A minibinder against a Caldilineaceae AAA family ATPase

The starting design was a 65-residue minibinder that laid two helices against a loop-rich surface of an AAA family ATPase from unclassified Caldilineaceae. Nothing here was measured; every structure and every outcome is a computed prediction.

Target sequence: MQHPLIKVVGVSAAGKSTLVATLEQLGMRARCTGQEHSYVKDMWRRLHPPDILIYLHADLGTQLSRRPWGRYTEAGHREELARLAHALAHADLVIETSPMTKQEVVQTVRRFLDDRHTSNIRCASQG

Starting design: SLGNLSPSDRAKVLDLLRDMAGQIRYYYERAKRASGEKRREIIDDFIEVMKIYLEIIEEIIRRGQ

Predicted starting complex, target first:
Amino acid sequence: MQHPLIKVVGVSAAGKSTLVATLEQLGMRARCTGQEHSYVKDMWRRLHPPDILIYLHADLGTQLSRRPWGRYTEAGHREELARLAHALAHADLVIETSPMTKQEVVQTVRRFLDDRHTSNIRCASQG
Amino acid sequence: SLGNLSPSDRAKVLDLLRDMAGQIRYYYERAKRASGEKRREIIDDFIEVMKIYLEIIEEIIRRGQ
Repeated sequence: MQHPLIKVVGVSAAGKSTLVATLEQLGMRARCTGQEHSYVKDMWRRLHPPDILIYLHADLGTQLSRRPWGRYTEAGHREELARLAHALAHADLVIETSPMTKQEVVQTVRRFLDDRHTSNIRCASQG
Repeated sequence: SLGNLSPSDRAKVLDLLRDMAGQIRYYYERAKRASGEKRREIIDDFIEVMKIYLEIIEEIIRRGQ
């Protein structure tokens, strides 16, 4: 049985790599992509089109707090959001990570995946 | 030729070239921190991303002729 591919997008310092690593440790197929670095609006689906798209957001203050060496600016943040607009419009789950711990983000994703699986079982029994 | 592109299409090609430079840096840093199978995966993804950019650029050039 093929595991669904989960792809994680979001602004710099939103926690994409950490989430992907955690999901992989749990035995899931997950990748992140550099959509925030691309003017190709749908790059996220051109390579390894995902079954599930997760969007992680962080405000500018949080970007600076998590990665002070990144020296993020308001203009840079807006540019990343513009590059991510297509992915945001297609996301299956959007998480505002600014007030959250890493564990809370993972728990939110796991709850979402559990709910999706339960819904698929009920739909299959009706068809 | 690039000289035949509209100002809008020329700006798009320049933006794509800047994207590619940023993607090179992004994938280089990721590959440097990885090893074994994961590093190979990252390099393979980088190659495919570069191919996607080149295809888009070539299409813009072809349409503008």

On binder helix 1, Asp15, Asp19, Gln23 and Tyr26 followed the target stretch from Gly34 to Tyr39. On helix 2, Lys38 paired with target Glu24, while Glu41 and Asp45 both paired with target Arg31. Further along, Glu48, Ile52, Tyr53 and Ile56 covered a largely hydrophobic patch around target Val40, Met43 and Leu47. Throughout, residues belong to the binder unless marked as the target's, and the starting design served as the first lead.

1. What p.Asp15Ser, p.Tyr26His and p.Ile56Phe did to predicted binding was weaken it greatly. The original residues had rested on target Tyr39, on target Gly34 and His37, and on target Val40, respectively. The variant could not be placed reliably, and with three sites altered, no single change could be blamed.

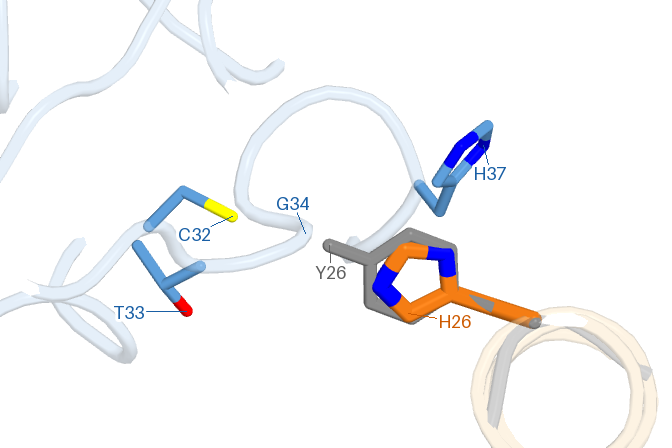
The p.Tyr26His change laid onto the earlier pose, with the old side chain gray, the new one orange, and target Cys32, Thr33, Gly34 and His37 blue. Throughout, dashed lines are the polar contacts of just the one model drawn; only those that persist from model to model count as bonds in the text.

2. I'd call p.Glu41Asp with p.Asp45His a heavy loser for predicted binding. Both original acids had formed salt bridges with target Arg31, and Asp45 had also hydrogen-bonded to target His48. No dependable complex emerged, plausibly because shortening one acid and removing the other left the arginine poorly matched.

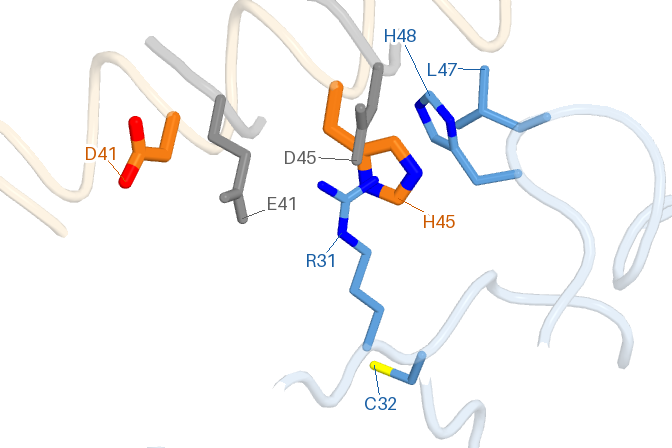
The p.Asp45His and p.Glu41Asp changes beside target Arg31, Leu47 and His48.

3. Put simply, p.Lys38Arg, p.Glu48Phe and p.Ile52Phe made the modelled binder hold on far less tightly. Besides the Lys38 salt bridge, they affected Glu48 on target Leu47 and Ile52 on target Met43 and Arg46. Two new rings may have crowded that patch, but the pose was too uncertain to tell.

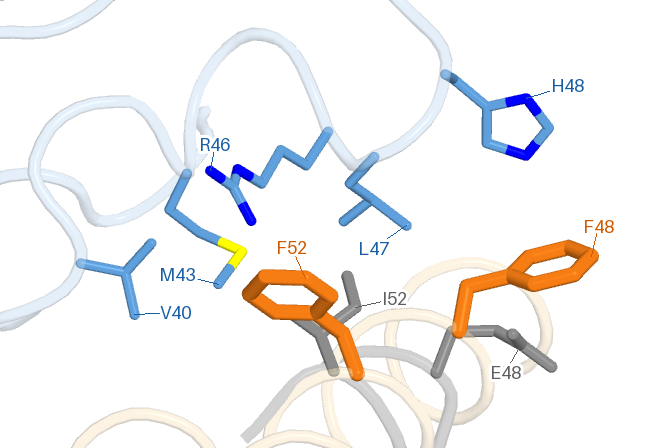
The p.Ile52Phe and p.Glu48Phe changes with target Met43, Arg46 and Leu47.

4. The pair p.Lys38Glu and p.Glu48Lys, compared with the current lead, was predicted to reduce affinity. Lys48 still lay against target Leu47, but Glu38 gave up the bridge to target Glu24, and Glu41 stopped packing against target Arg31. Putting an acid opposite an acid seemed the likelier cost, although neither change was tried alone.

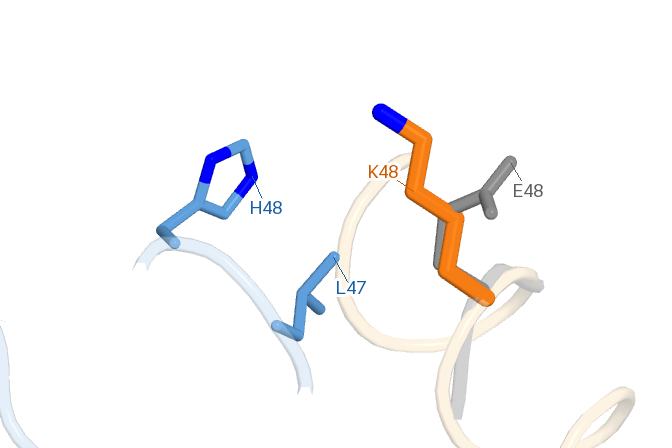
The p.Glu48Lys change next to target Leu47 and His48.

5. What p.Tyr53Ile did to computed binding was leave it about as it was. Isoleucine kept the contact with target Met43 but lost target Val40 and the hydrogen bond to target Ser38, while Gln23 lost its bond to the target Gly34 backbone. The tyrosine thus appeared replaceable by a smaller hydrophobe, though it stayed in the current lead.

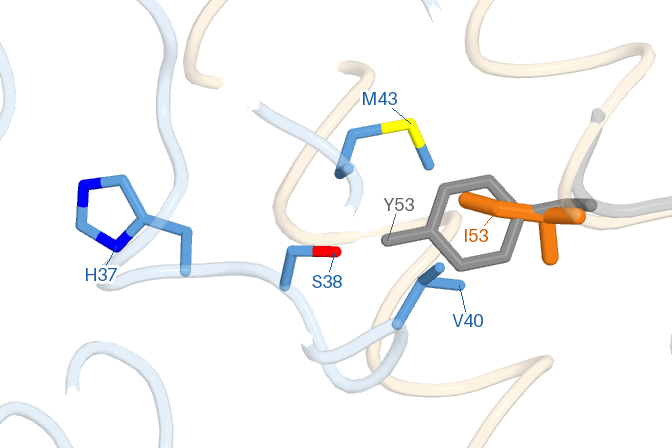
The p.Tyr53Ile change among target Ser38, Val40 and Met43.

6. I'd call p.Asp19Leu a severe loss for predicted binding. Asp19 had nestled against target Ser38 and Tyr39 and hydrogen-bonded to the latter's backbone. Leucine is similar in size, but its side chain cannot make that bond, and no convincing pose remained. I took this to mean that the loop needed a polar partner here.

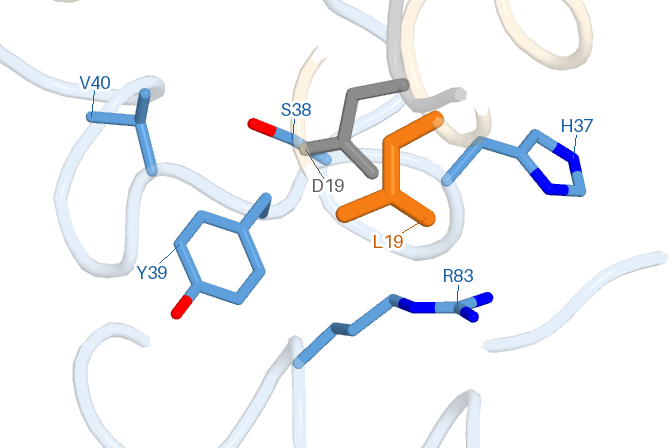
The p.Asp19Leu change with target His37, Ser38, Tyr39 and Val40.

7. Put simply, p.Val49Met made the binder stick more tightly in the prediction. Valine had only grazed target Met43 and Leu47, whereas the longer, flexible methionine settled against both, probably filling spare room. Ile52 gained a contact with target Leu47 as Asp45 lost one, and Asp19 added a hydrogen bond to target Ser38. This variant became the current lead.

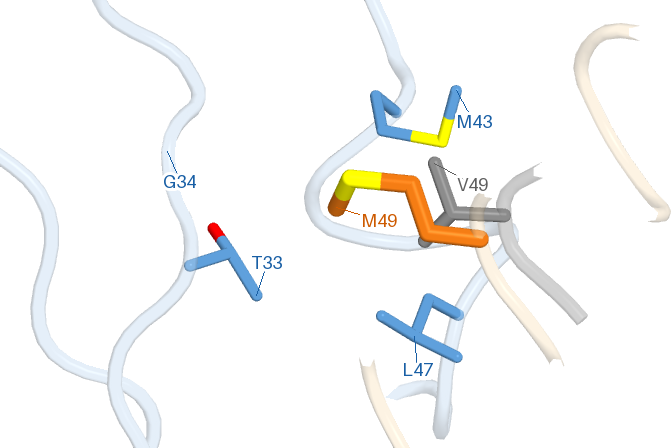
The p.Val49Met change among target Thr33, Gly34, Met43 and Leu47.

8. Together, p.Gln23Leu, p.Arg30Trp and p.Asp45Ala were predicted to reduce affinity sharply relative to the current lead. Arg30 had hardly reached the target, but Gln23 had bonded to the target Gly34 backbone, and Asp45 had engaged target Arg31 and His48. Removing those polar groups may explain why the binder found no definite position.

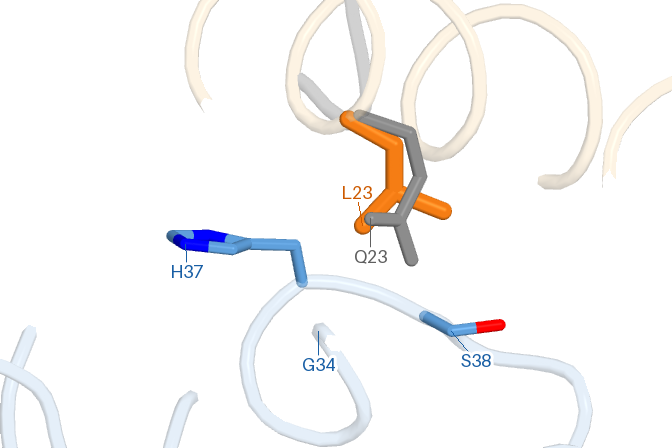
The p.Gln23Leu change laid onto the earlier pose, near target Gly34, His37 and Ser38.

9. What p.Gln23Ser, p.Tyr27Pro and p.Lys38Asn did to modelled binding was weaken it badly. None of the new residues held a stable contact, so the links to target Gly34 and Glu24 from positions 23 and 38 disappeared. Asp19 also left target Ser38, and Tyr26 left target Thr33. Proline may have distorted helix 1, but its share could not be separated.

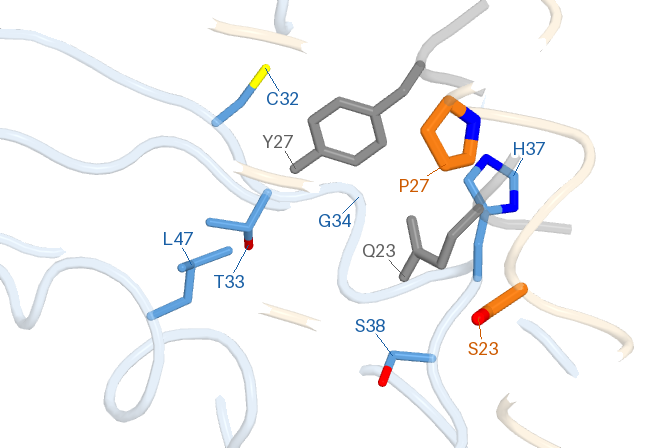
The p.Gln23Ser and p.Tyr27Pro changes with target Thr33, Gly34, His37 and Ser38.

10. I'd call the combination of p.Leu16Lys, p.Lys38Arg and p.Asp45Asn a big loser for computed binding. Leu16 had merely brushed target Val40, and arginine retained the charge that had paired with target Glu24. Asparagine, however, removed a charge facing target Arg31. That was my main suspect, though there was no trustworthy pose to inspect.

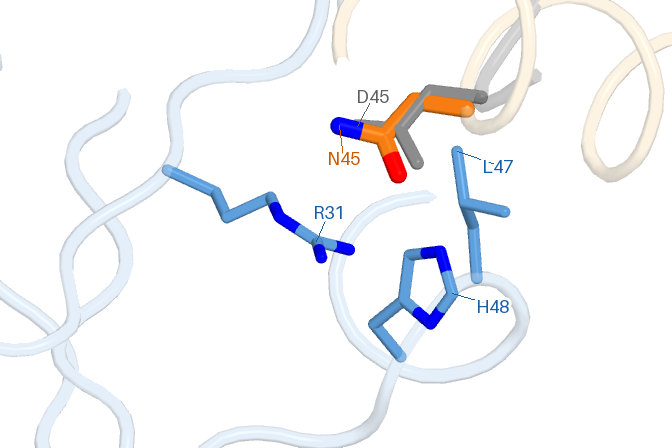
The p.Asp45Asn change laid onto the earlier pose, beside target Arg31, Leu47 and His48.

11. Put simply, p.Tyr26Phe with p.Glu48Ala loosened the binder's predicted grip. Tyr26 had lain across target Thr33, Gly34 and His37, but phenylalanine made no lasting contact. Ala48 sat against target Leu47, which Glu48 had by then only skimmed. The contacts pointed toward the missing hydroxyl, without isolating it.

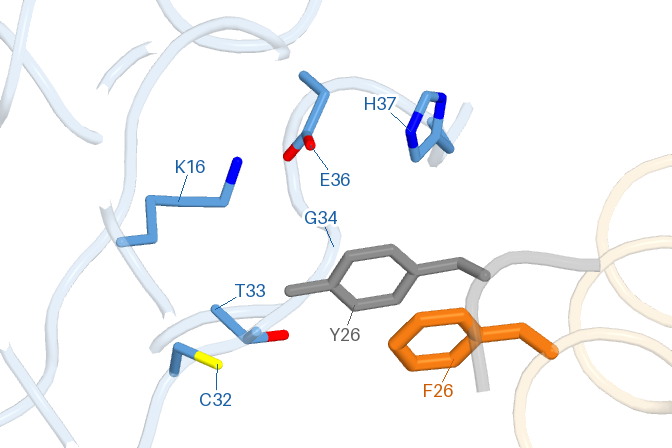
The p.Tyr26Phe change near target Thr33, Gly34, Glu36 and His37.

12. On its own, p.Asp45Asn was predicted to cut affinity far below that of the current lead. The amide has nearly the shape of aspartate and can still hydrogen-bond, but it cannot form a salt bridge with target Arg31. This change alone left the complex ill-defined, suggesting that the site by target Arg31 and His48 required a negative charge.

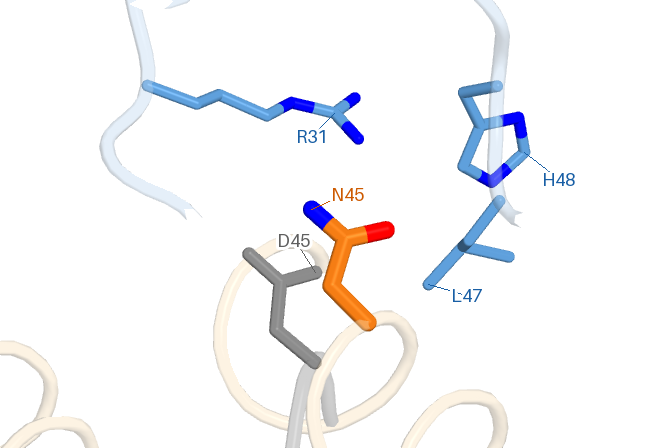
The p.Asp45Asn change with target Arg31, Leu47 and His48.

13. What p.Lys38Arg, p.Asp45Ala and p.Tyr53Phe did to predicted binding was weaken it drastically. Phenylalanine lacked the hydroxyl that had bonded to target Ser38, alanine lacked the carboxylate for target Arg31, and no reliable arrangement was found. Given variant 12, losing Asp45 could have been enough, so little was learned about the other two changes.

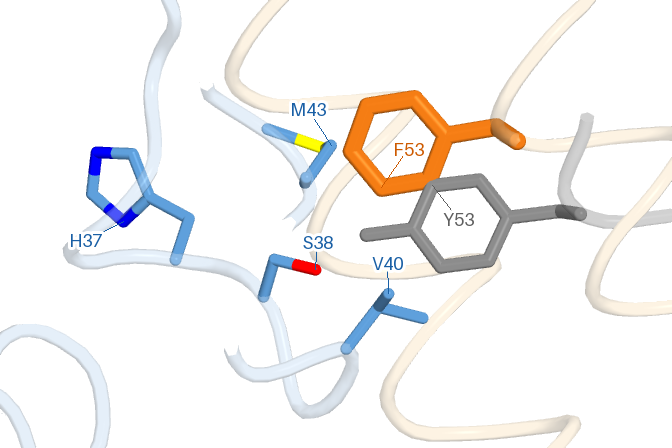
The p.Tyr53Phe change among target His37, Ser38, Val40 and Met43.

14. I'd call p.Glu41Gln neutral for predicted binding. Glutamine still leaned on target Arg31 without the salt bridge, and Tyr26 slipped off target Thr33. Glu41 had also sat close to target Glu24, so relief from that repulsion may have offset the lost bridge. The current lead was kept.

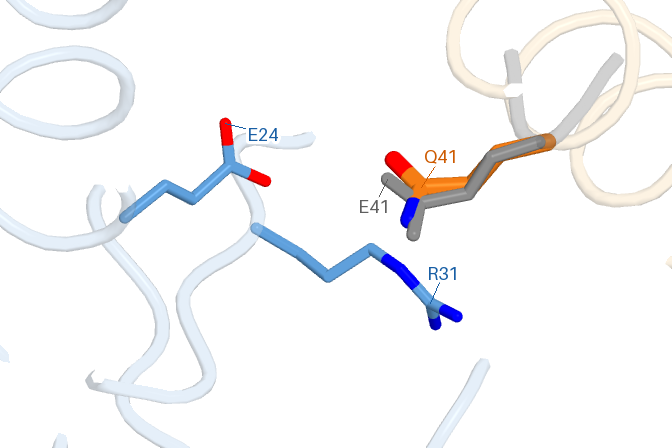
The p.Glu41Gln change with target Glu24 and Arg31.

15. Put simply, p.Gln23Glu and p.Tyr27Phe made the modelled binder stick much less tightly. Glu23 lost the backbone bond to target Gly34 and only grazed target His37, while Phe27 found no stable partner. Asp19 lost its bond to target Ser38, and Tyr26 came away from target Thr33 and Gly34. The new charge, the missing hydroxyl or both may have unsettled helix 1 on the loop.

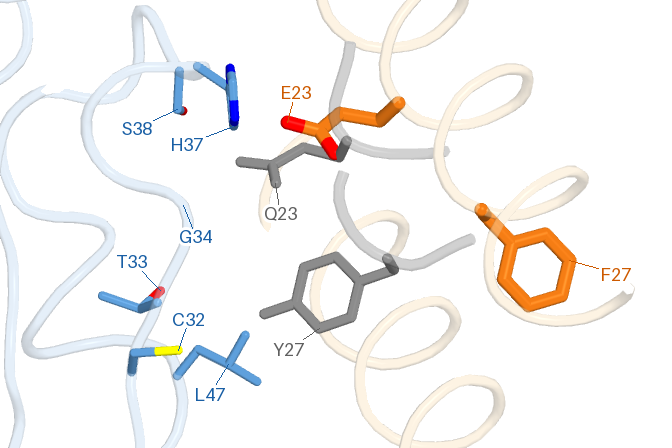
The p.Gln23Glu and p.Tyr27Phe changes near target Thr33, Gly34, His37 and Ser38.

16. The changes p.Tyr26Trp and p.Tyr27Gln, set against the current lead, were predicted to lower affinity. Tryptophan kept target His37 but not target Thr33 or Gly34, and Gln27 lost even the light contacts of its predecessor. The larger ring seemingly fitted the loop less well, although either change could have been responsible.

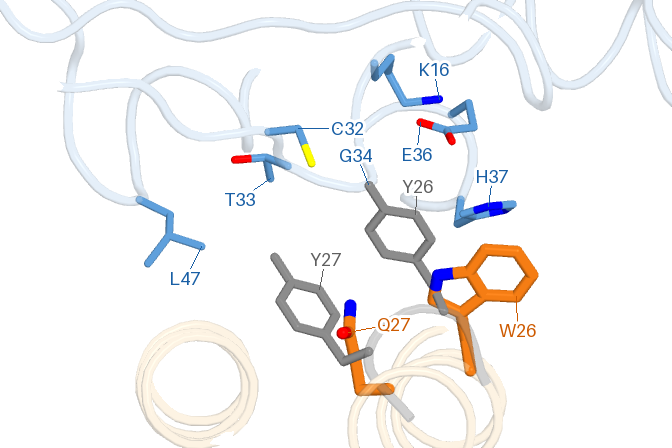
The p.Tyr26Trp and p.Tyr27Gln changes with target Cys32, Thr33, Gly34 and His37.

17. What p.Asp19Asn, p.Gly22His and p.Glu41Gln did to computed binding was strengthen it. Asn19 bonded to the backbone of both target His37 and Tyr39, giving up the bond to target Ser38. His22 packed against and hydrogen-bonded to target His37, where glycine had offered no stable contact, and Gln41 stayed on target Arg31. Tyr27 and Arg30 gained bonds to the backbone of target Thr33 and Cys32, respectively, while Gln23 traded its backbone bond for contact with target His37 and Tyr26 left target Thr33 and Gly34. Since p.Glu41Gln alone had been neutral, the gain probably came from one or both helix 1 changes. All three were carried forward.

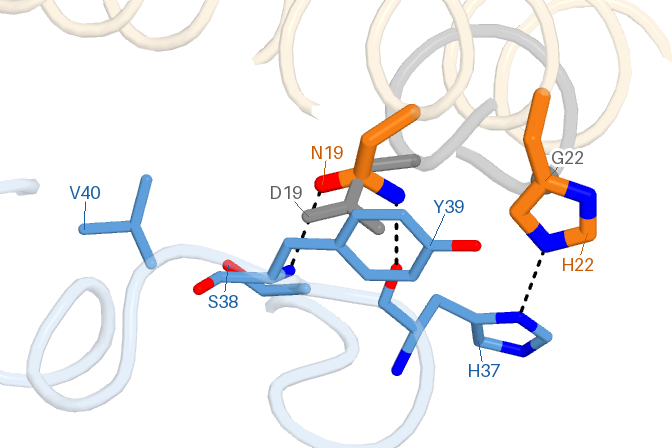
The p.Asp19Asn and p.Gly22His changes beside target His37, Ser38 and Tyr39.

18. I'd call p.Asn19Ser, p.Tyr26Met and p.Tyr53Phe together a major loss for predicted binding. Ser19 kept both backbone bonds but no longer packed against target Tyr39, position 26 switched from target His37 to target Gly34, and Phe53 still covered target Val40 and Met43. Although Gln23 regained its backbone bond, His22, Tyr27 and Arg30 all lost their hydrogen bonds to the target. Those indirect losses may account for the drop better than any local one.

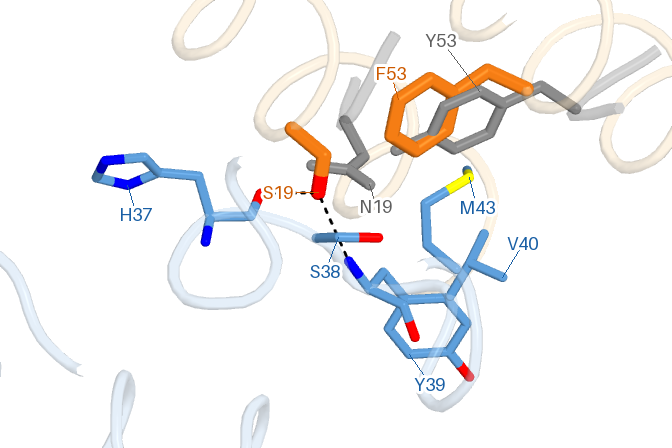
The p.Asn19Ser and p.Tyr53Phe changes with target His37, Ser38, Tyr39, Val40 and Met43.

19. Put simply, p.Gln23Met with p.Ile24Thr tightened the binder's predicted hold. Met23 lay on target His37 as glutamine had, and position 24 made no consistent contact before or after. The gains appeared nearby, where Tyr26 returned to target Gly34 and both Tyr27 and Met49 closed onto target Thr33. This suggested a subtle reseating, though the contacts did not reveal which change caused it. Both were kept.

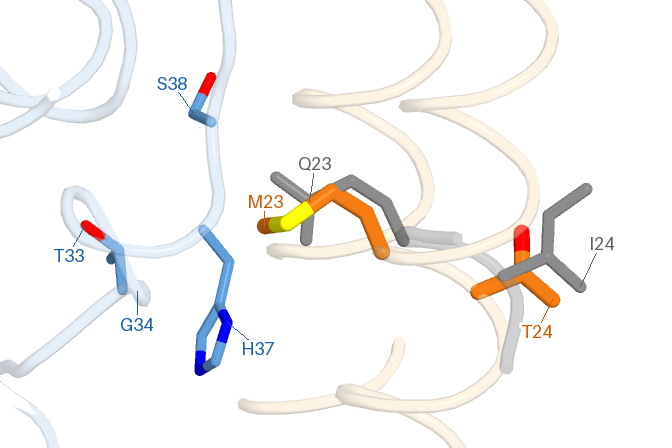
The p.Gln23Met and p.Ile24Thr changes near target Thr33, Gly34, His37 and Ser38.

Variant 19 was the best design overall, carrying p.Asp19Asn, p.Gly22His, p.Gln23Met, p.Ile24Thr, p.Glu41Gln and p.Val49Met. Its predicted binding was far better than that of the starting design, and its interface was modelled with confidence.

Final design: SLGNLSPSDRAKVLDLLRNMAHMTRYYYERAKRASGEKRRQIIDDFIEMMKIYLEIIEEIIRRGQ

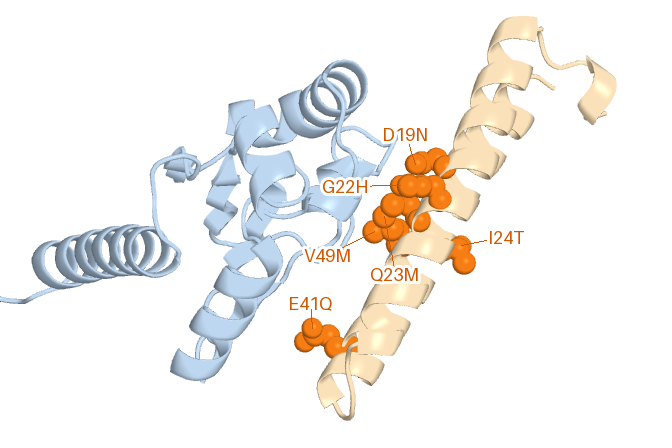
The whole final complex, with the target pale blue, the binder pale orange and the side chains that differ from the start as orange spheres.

Along helix 1, the predictions favored side chains that satisfied the target's loop backbone and surrounded target His37. That meant a small hydrogen-bonding residue at position 19, with asparagine in the best design, accompanied by His22, Met23 and Tyr26 against that histidine. Tyr27 and Arg30 bonded to the backbone of target Thr33 and Cys32. Every variant that replaced Tyr26 or Tyr27 fared worse, although neither was changed alone.

Along helix 2, they favored aspartate at position 45, facing target Arg31 and His48, and a hydrophobic side chain at 49 long enough to reach target Met43 and Leu47. Ile52, Tyr53 and Ile56 completed the cover of that patch, and Lys38 remained paired with target Glu24. Position 41 did not need its charge, and position 53 tolerated isoleucine. The clearest things to avoid were neutralizing Asp45 and putting a hydrophobe such as leucine at 19. On weaker evidence from combined changes, the predictions also disfavored an acid at 23 or 38, proline within helix 1, and added phenylalanines at 48, 52 or 56.